Biochemist: The target is the addiction module toxin RelE: MGKIEKQLRKIPEKYRERVFSAIGQLMARDFSALDRKQLKRFENIFRIRIGNYRIIYHDDGDKIILKAIRRRNEATYNDF

The starting design is an 88-residue minibinder: QPRMRKIEAYLKRGFSRRDIRRLKNALFDVLLYLLELVEKGEEPSIESAFEYLTKAFKRKFSSGVKEALRSQLKKIIKFVRSVKEEEQ

In silico complex, binder last:
Amino acid sequence: MGKIEKQLRKIPEKYRERVFSAIGQLMARDFSALDRKQLKRFENIFRIRIGNYRIIYHDDGDKIILKAIRRRNEATYNDF
Amino acid sequence: QPRMRKIEAYLKRGFSRRDIRRLKNALFDVLLYLLELVEKGEEPSIESAFEYLTKAFKRKFSSGVKEALRSQLKKIIKFVRSVKEEEQ
């Protein structure tokens, strides 16, 4: 089982619709309703905040690649 | 969330709020299913995703709902492919 699948399976049911909706908006590059910020420590890495959860992704203007979906405060030193 | 609102509007005419919640949960399960397909080296498709969703939901969809669902499934597939590229 891949990393992203494992992380998605950990998401409590009450957050799943919000995460799913955010993924859809992200893949359509519709950022208007997303709490989106760049993680300045890394080149082209961004995060979307959904309650206590974060979607972390790489975006070079051409491709969006998911890096992690996890709770706030989980392992802040994982490389992307 | 305009797209989920559109789907909810179509469903309200014949579906309970429980059915709408069940559809939303089934869409998340489709996401997990497609991730498993890609991990096995299989190519995700709109057809296989919609087939899985229809079996899980066990109810017929109107043409408007089908069209909205296909749009959502295309986005899921795009996401699943991006995960495959990172994990491969």

Where do they meet?

Structural biologist: Mainly the binder's second and fourth helices lie against a helical face of the target. Its hydrophobic residues include I4, L8, F20, I23 and M27, bordered by charged E5, R9, R16 and E17, with a strand carrying I65, L66 and K67 alongside. All structures and binding effects here are computed rather than measured.

Biochemist: The first trial is V83I. Binder V83, in helix 4, rests against target I4. What does an extra carbon do?

Structural biologist: It is predicted to weaken binding greatly. Isoleucine still meets target I4, but binder K75 and K78 lose contact with target G24 and M27. The helix may sit differently, though the local contacts don't explain so large an effect.

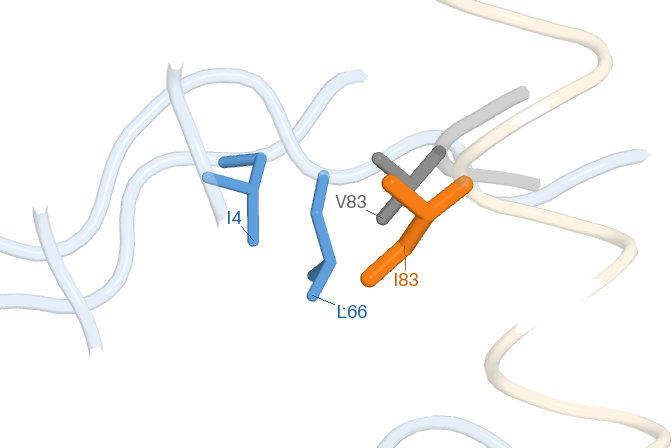
V83I near target I4 and L66, with the old side chain gray, the new one orange and target residues blue. Dashes in these pictures mark polar contacts in a single prediction; the discussion ignores those that don't recur across predictions.

Biochemist: What about E39N? That helix 2 glutamate hydrogen-bonds to the backbone of target M1 and G2, and lies near target E5.

Structural biologist: This mutation is predicted to strengthen binding, and it enters the working design. Asparagine only grazes target M1. Removing a negative charge beside target E5 probably outweighs the lost hydrogen bonds.

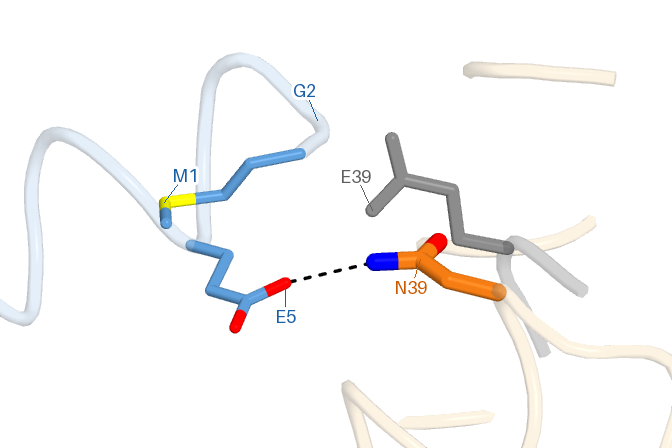
E39N with target M1, G2 and E5.

Biochemist: Next is L35F+E36V, also in helix 2. Binder L35 touches target E5, while E36 sits near that same acid and forms a salt bridge with target R9.

Structural biologist: Predicted binding is about the same, so the pair is not kept. Phenylalanine reaches target L8 as well as E5, and valine hardly meets target R9. Added packing and relieved repulsion might offset the missing salt bridge.

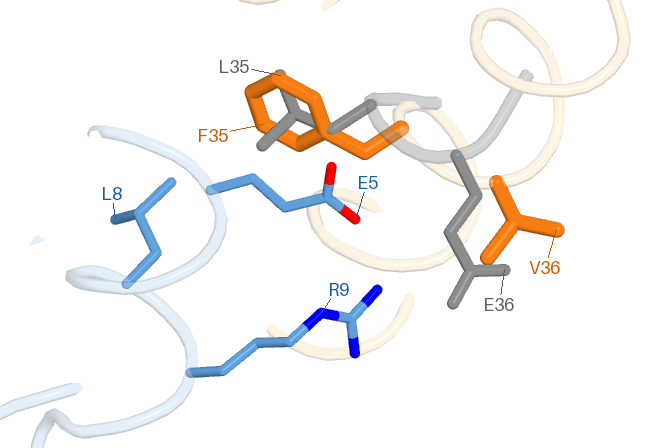
L35F+E36V with target E5, L8 and R9.

Biochemist: And L27I+F28L? In the middle of helix 2, L27 lies against target F20, and F28 against target L8, R16 and V19.

Structural biologist: Together they are predicted to weaken binding severely, and the model no longer places the binder reliably. Both side chains remain hydrophobic, so shape and size probably matter here, but either mutation could be responsible.

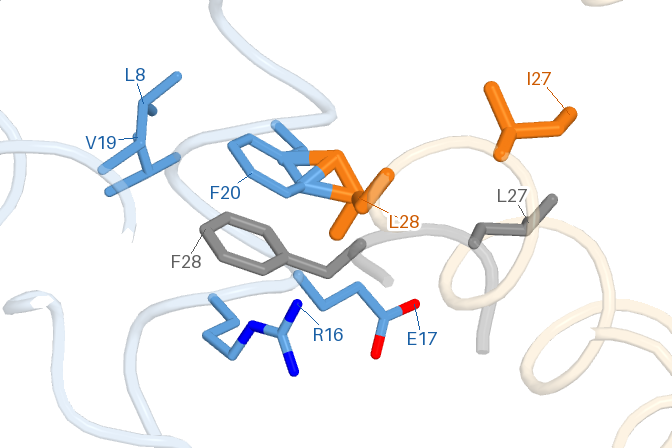
L27I+F28L with target L8, R16, E17, V19 and F20.

Biochemist: Binder F79, in helix 4, sits among target L8, I23, M27 and L66. How does F79Q fare?

Structural biologist: Again, a large predicted weakening, with no trustworthy bound arrangement. Those neighbors form a greasy pocket, where a polar amide would likely give up water without finding good hydrogen-bond partners.

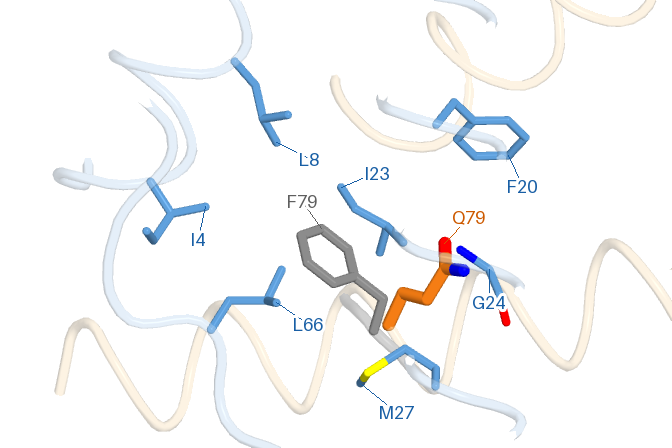
F79Q with surrounding target residues, including L8, I23, M27 and L66.

Biochemist: Then K24Y. This helix 2 lysine lies along target E17 and makes a salt bridge with it.

Structural biologist: Tyrosine is predicted to strengthen binding and joins E39N in the working design. It keeps contact with target E17 and adds target F20. Covering that aromatic surface is plausibly worth more than a salt bridge competing with water.

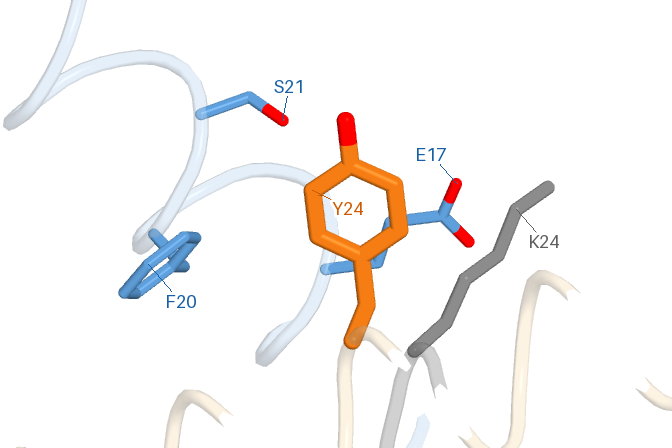
K24Y with target E17, F20 and S21.

Biochemist: What happens with E36I+E86D? Binder E36 pairs with target R9 near target E5, and E86, in helix 4, touches target I65 and pairs with target K67.

Structural biologist: The combination is predicted to weaken binding. Aspartate keeps both partners, while isoleucine leans on target E5 without the salt bridge. Binder N39 loses a hydrogen bond it had formed to target E5, and E87 loses its hold on target G2 and K3. These losses may contribute, but I can't assign them to either mutation.

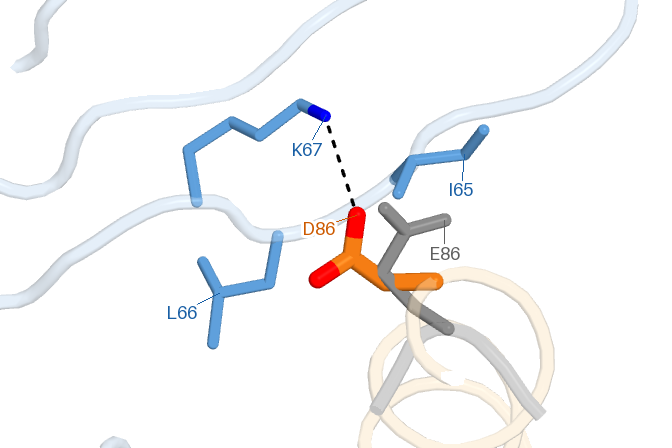
E86D with target I65, L66 and K67.

Biochemist: Q1H changes the binder's first residue, which only brushes target D30.

Structural biologist: The model predicts weaker binding. Histidine lies against target D30 and makes a hydrogen bond to it through the backbone, while binder E87 leaves target K3. The contacts offer no clear explanation, and we keep glutamine.

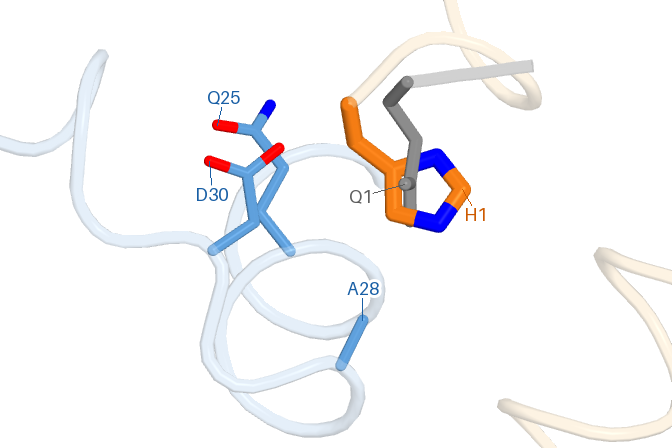
Q1H with target Q25, A28 and D30.

Biochemist: How about L32F+E86D? Binder L32, in helix 2, contacts target L8 and R9, and E86 has target I65 and K67.

Structural biologist: This pair is also predicted to weaken binding. Phenylalanine keeps the same neighbors, but the binder shifts and aspartate has no stable partner. Binder F28 loses target L8, and E36 loses its bridge to target R9. The larger ring may displace the helix, although the shorter acid could also be the cause.

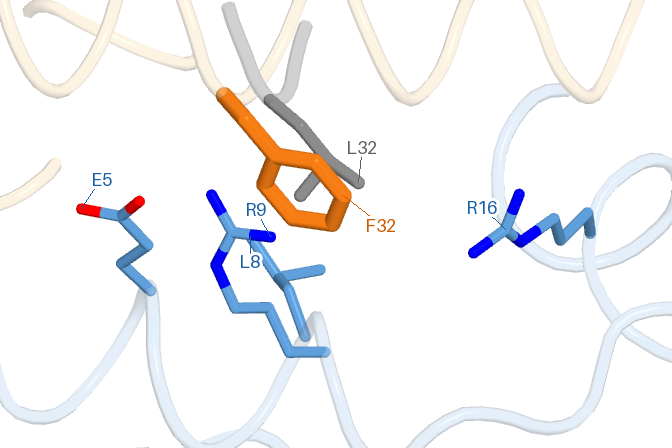
L32F with target E5, L8, R9 and R16.

Biochemist: Now L27M alone, at the leucine against target F20.

Structural biologist: Predicted binding weakens. Methionine still touches target F20, and contacts elsewhere are both gained and lost. Perhaps its flexible chain fits that ring less snugly than leucine's branched end.

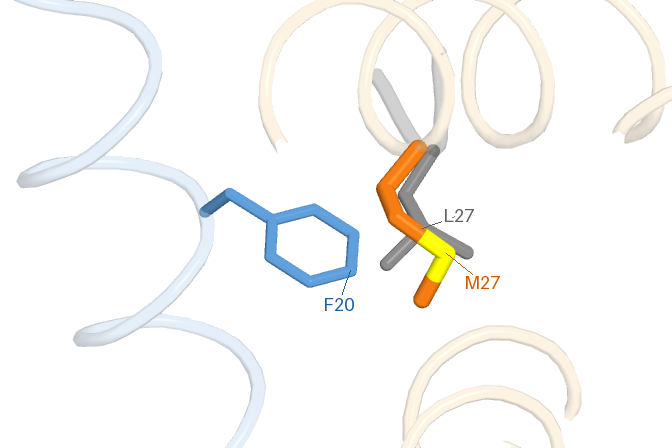
L27M with target F20.

Biochemist: What does V83F do, where the binder's valine meets target I4?

Structural biologist: It is predicted to weaken binding sharply. The ring reaches target M1 and L66 as well as I4, but binder E87 comes away from target G2 and K3. In this design, extra bulk may unsettle the end of the helix despite touching more of the target.

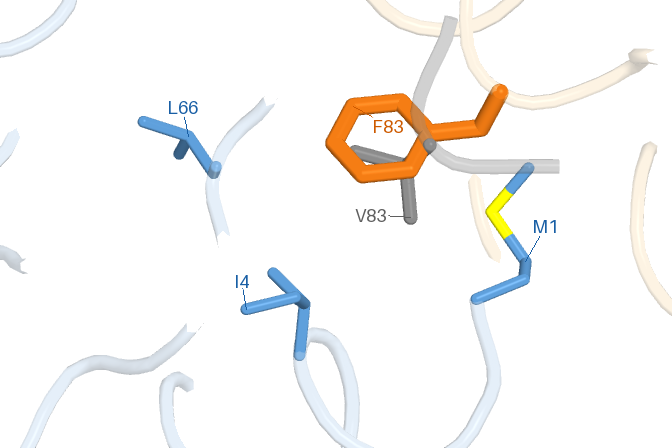
V83F with target M1, I4 and L66.

Biochemist: Next, I7S+K75Y, in helices 1 and 4. Neither old residue has a lasting target contact in the working design.

Structural biologist: They are predicted to strengthen binding, and both are carried forward. Tyrosine covers target G24, M27 and A28, where small side chains plausibly leave room for a flat ring. Serine makes no consistent contact, but nearby binder M4 now meets target G24 and Q25, and R5 meets target Q25. Helix 1 may have settled closer, so either mutation could contribute.

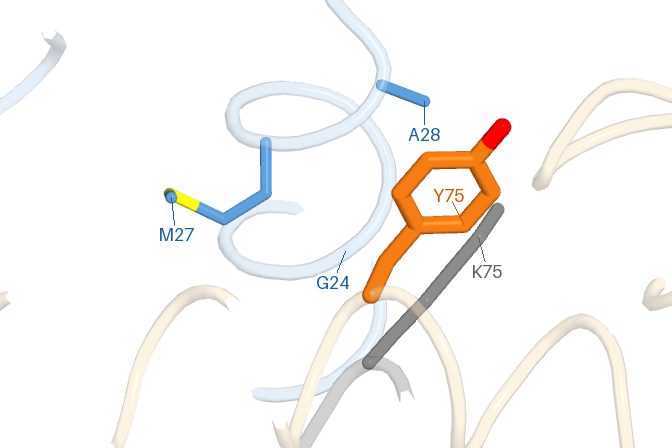
K75Y with target G24, M27 and A28.

Biochemist: And L27F, replacing the leucine beside target F20 with a ring?

Structural biologist: That is predicted to weaken binding. Phenylalanine touches target F20, but binder L31 no longer does. As with methionine, I suspect a poorer fit than leucine gives.

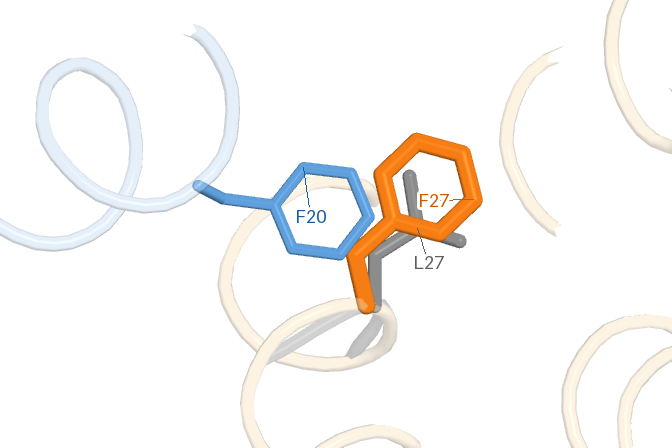
L27F with target F20.

Biochemist: What about L27M+V30G? Binder L27 contacts target F20, while V30, in the same helix, has no regular target partner.

Structural biologist: The predicted weakening is large. Methionine stays against target F20 and glycine has no steady contact, while binder M4 and R5 lose their packing around target Q25. Glycine tends to destabilize helices and may add to methionine's cost, but L27M alone was evaluated in an earlier design, so the comparison is imperfect.

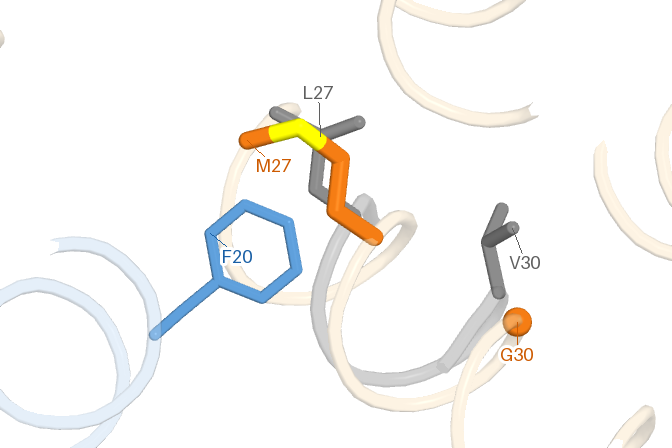
L27M+V30G with target F20.

Biochemist: E67R reverses a charge in helix 4, at a binder residue with no steady target contact.

Structural biologist: It leaves predicted binding essentially unchanged and is not adopted. Arginine finds no partner either, so this position is probably too far from the target to matter much.

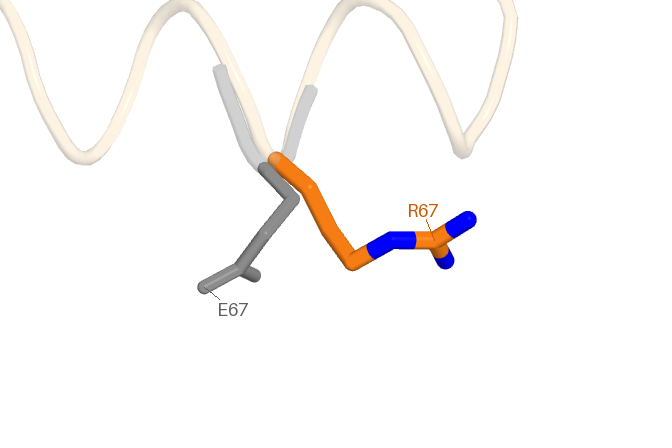
E67R, with no target residue close enough to be drawn.

Biochemist: V83F comes up again, now with S7 and Y75 in the binder. The valine still touches target I4.

Structural biologist: This time predicted binding hardly changes, and valine stays. The ring contacts only target I4, while binder F79 loses target L8 and E86 loses its bridge to target K67. The cost of bulk here evidently depends on the rest of the design, though the contacts don't show why.

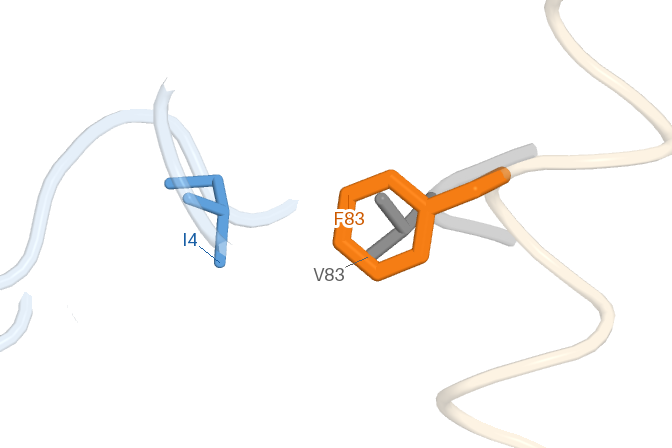
V83F with target I4.

Biochemist: Then L32Q+Q72Y. Binder L32 now rests on target R9, and Q72, in helix 4, just skims target F20.

Structural biologist: The pair is predicted to weaken binding substantially. The new glutamine hydrogen-bonds to target R9 and tyrosine lies against target F20, but binder F28 loses target V19 and D29 loses a salt bridge to target R16. The new contacts may come at the expense of helix 2's fit, and neither mutation is isolated.

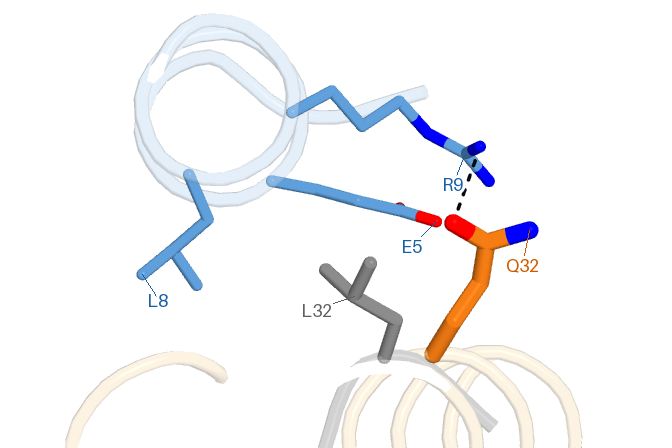
L32Q with target E5, L8 and R9.

Biochemist: What does E36L do by itself? That glutamate still pairs with target R9 and lies near target E5.

Structural biologist: Predicted binding stays about level, so glutamate remains. Leucine makes only glancing contact with those two residues. Losing the attraction and the repulsion together may roughly cancel out.

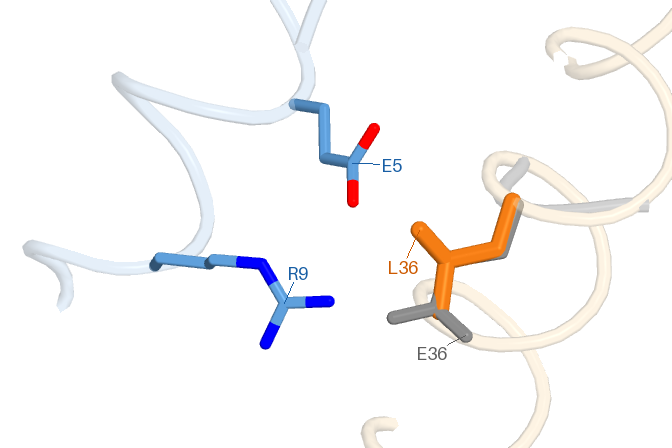
E36L with target E5 and R9.

Biochemist: Which design comes out best overall?

Structural biologist: The one carrying I7S+K24Y+E39N+K75Y. It is predicted to bind much more strongly than the start, with a confidently modelled interface.

Its sequence is: QPRMRKSEAYLKRGFSRRDIRRLYNALFDVLLYLLELVNKGEEPSIESAFEYLTKAFKRKFSSGVKEALRSQLKYIIKFVRSVKEEEQ

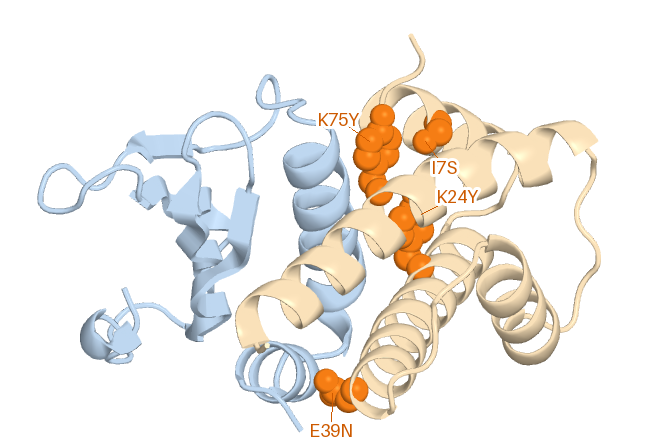
The whole final complex, with the target pale blue, the binder pale orange and side chains that differ from the start as orange spheres.

Biochemist: So what does this target want from a binder?

Structural biologist: The predictions favor a closely fitted hydrophobic center. Binder F79 fills the pocket of target L8, I23, M27 and L66, and L27 suits target F20 better than methionine or phenylalanine does. Binder F28 and L31 complete the packing around target L8 and F20, although F28 changed only in a pair and L31 never changed.

Around that center, they favor tyrosine at binder position 24, against target E17 and F20, and neutral asparagine at 39, near acidic target E5. Tyrosine at 75, over target G24, M27 and A28, is favored together with serine at 7. Binder position 36, facing both charges, appears tolerant.

They argue against a polar residue at binder position 79, and give no reason to enlarge V83 beside target I4. Binder L32, V30 and E86 are safest retained, though that evidence comes from paired mutations. Above all, avoid judging a mutation by its own new contacts, since several add contacts while predicted binding weakens.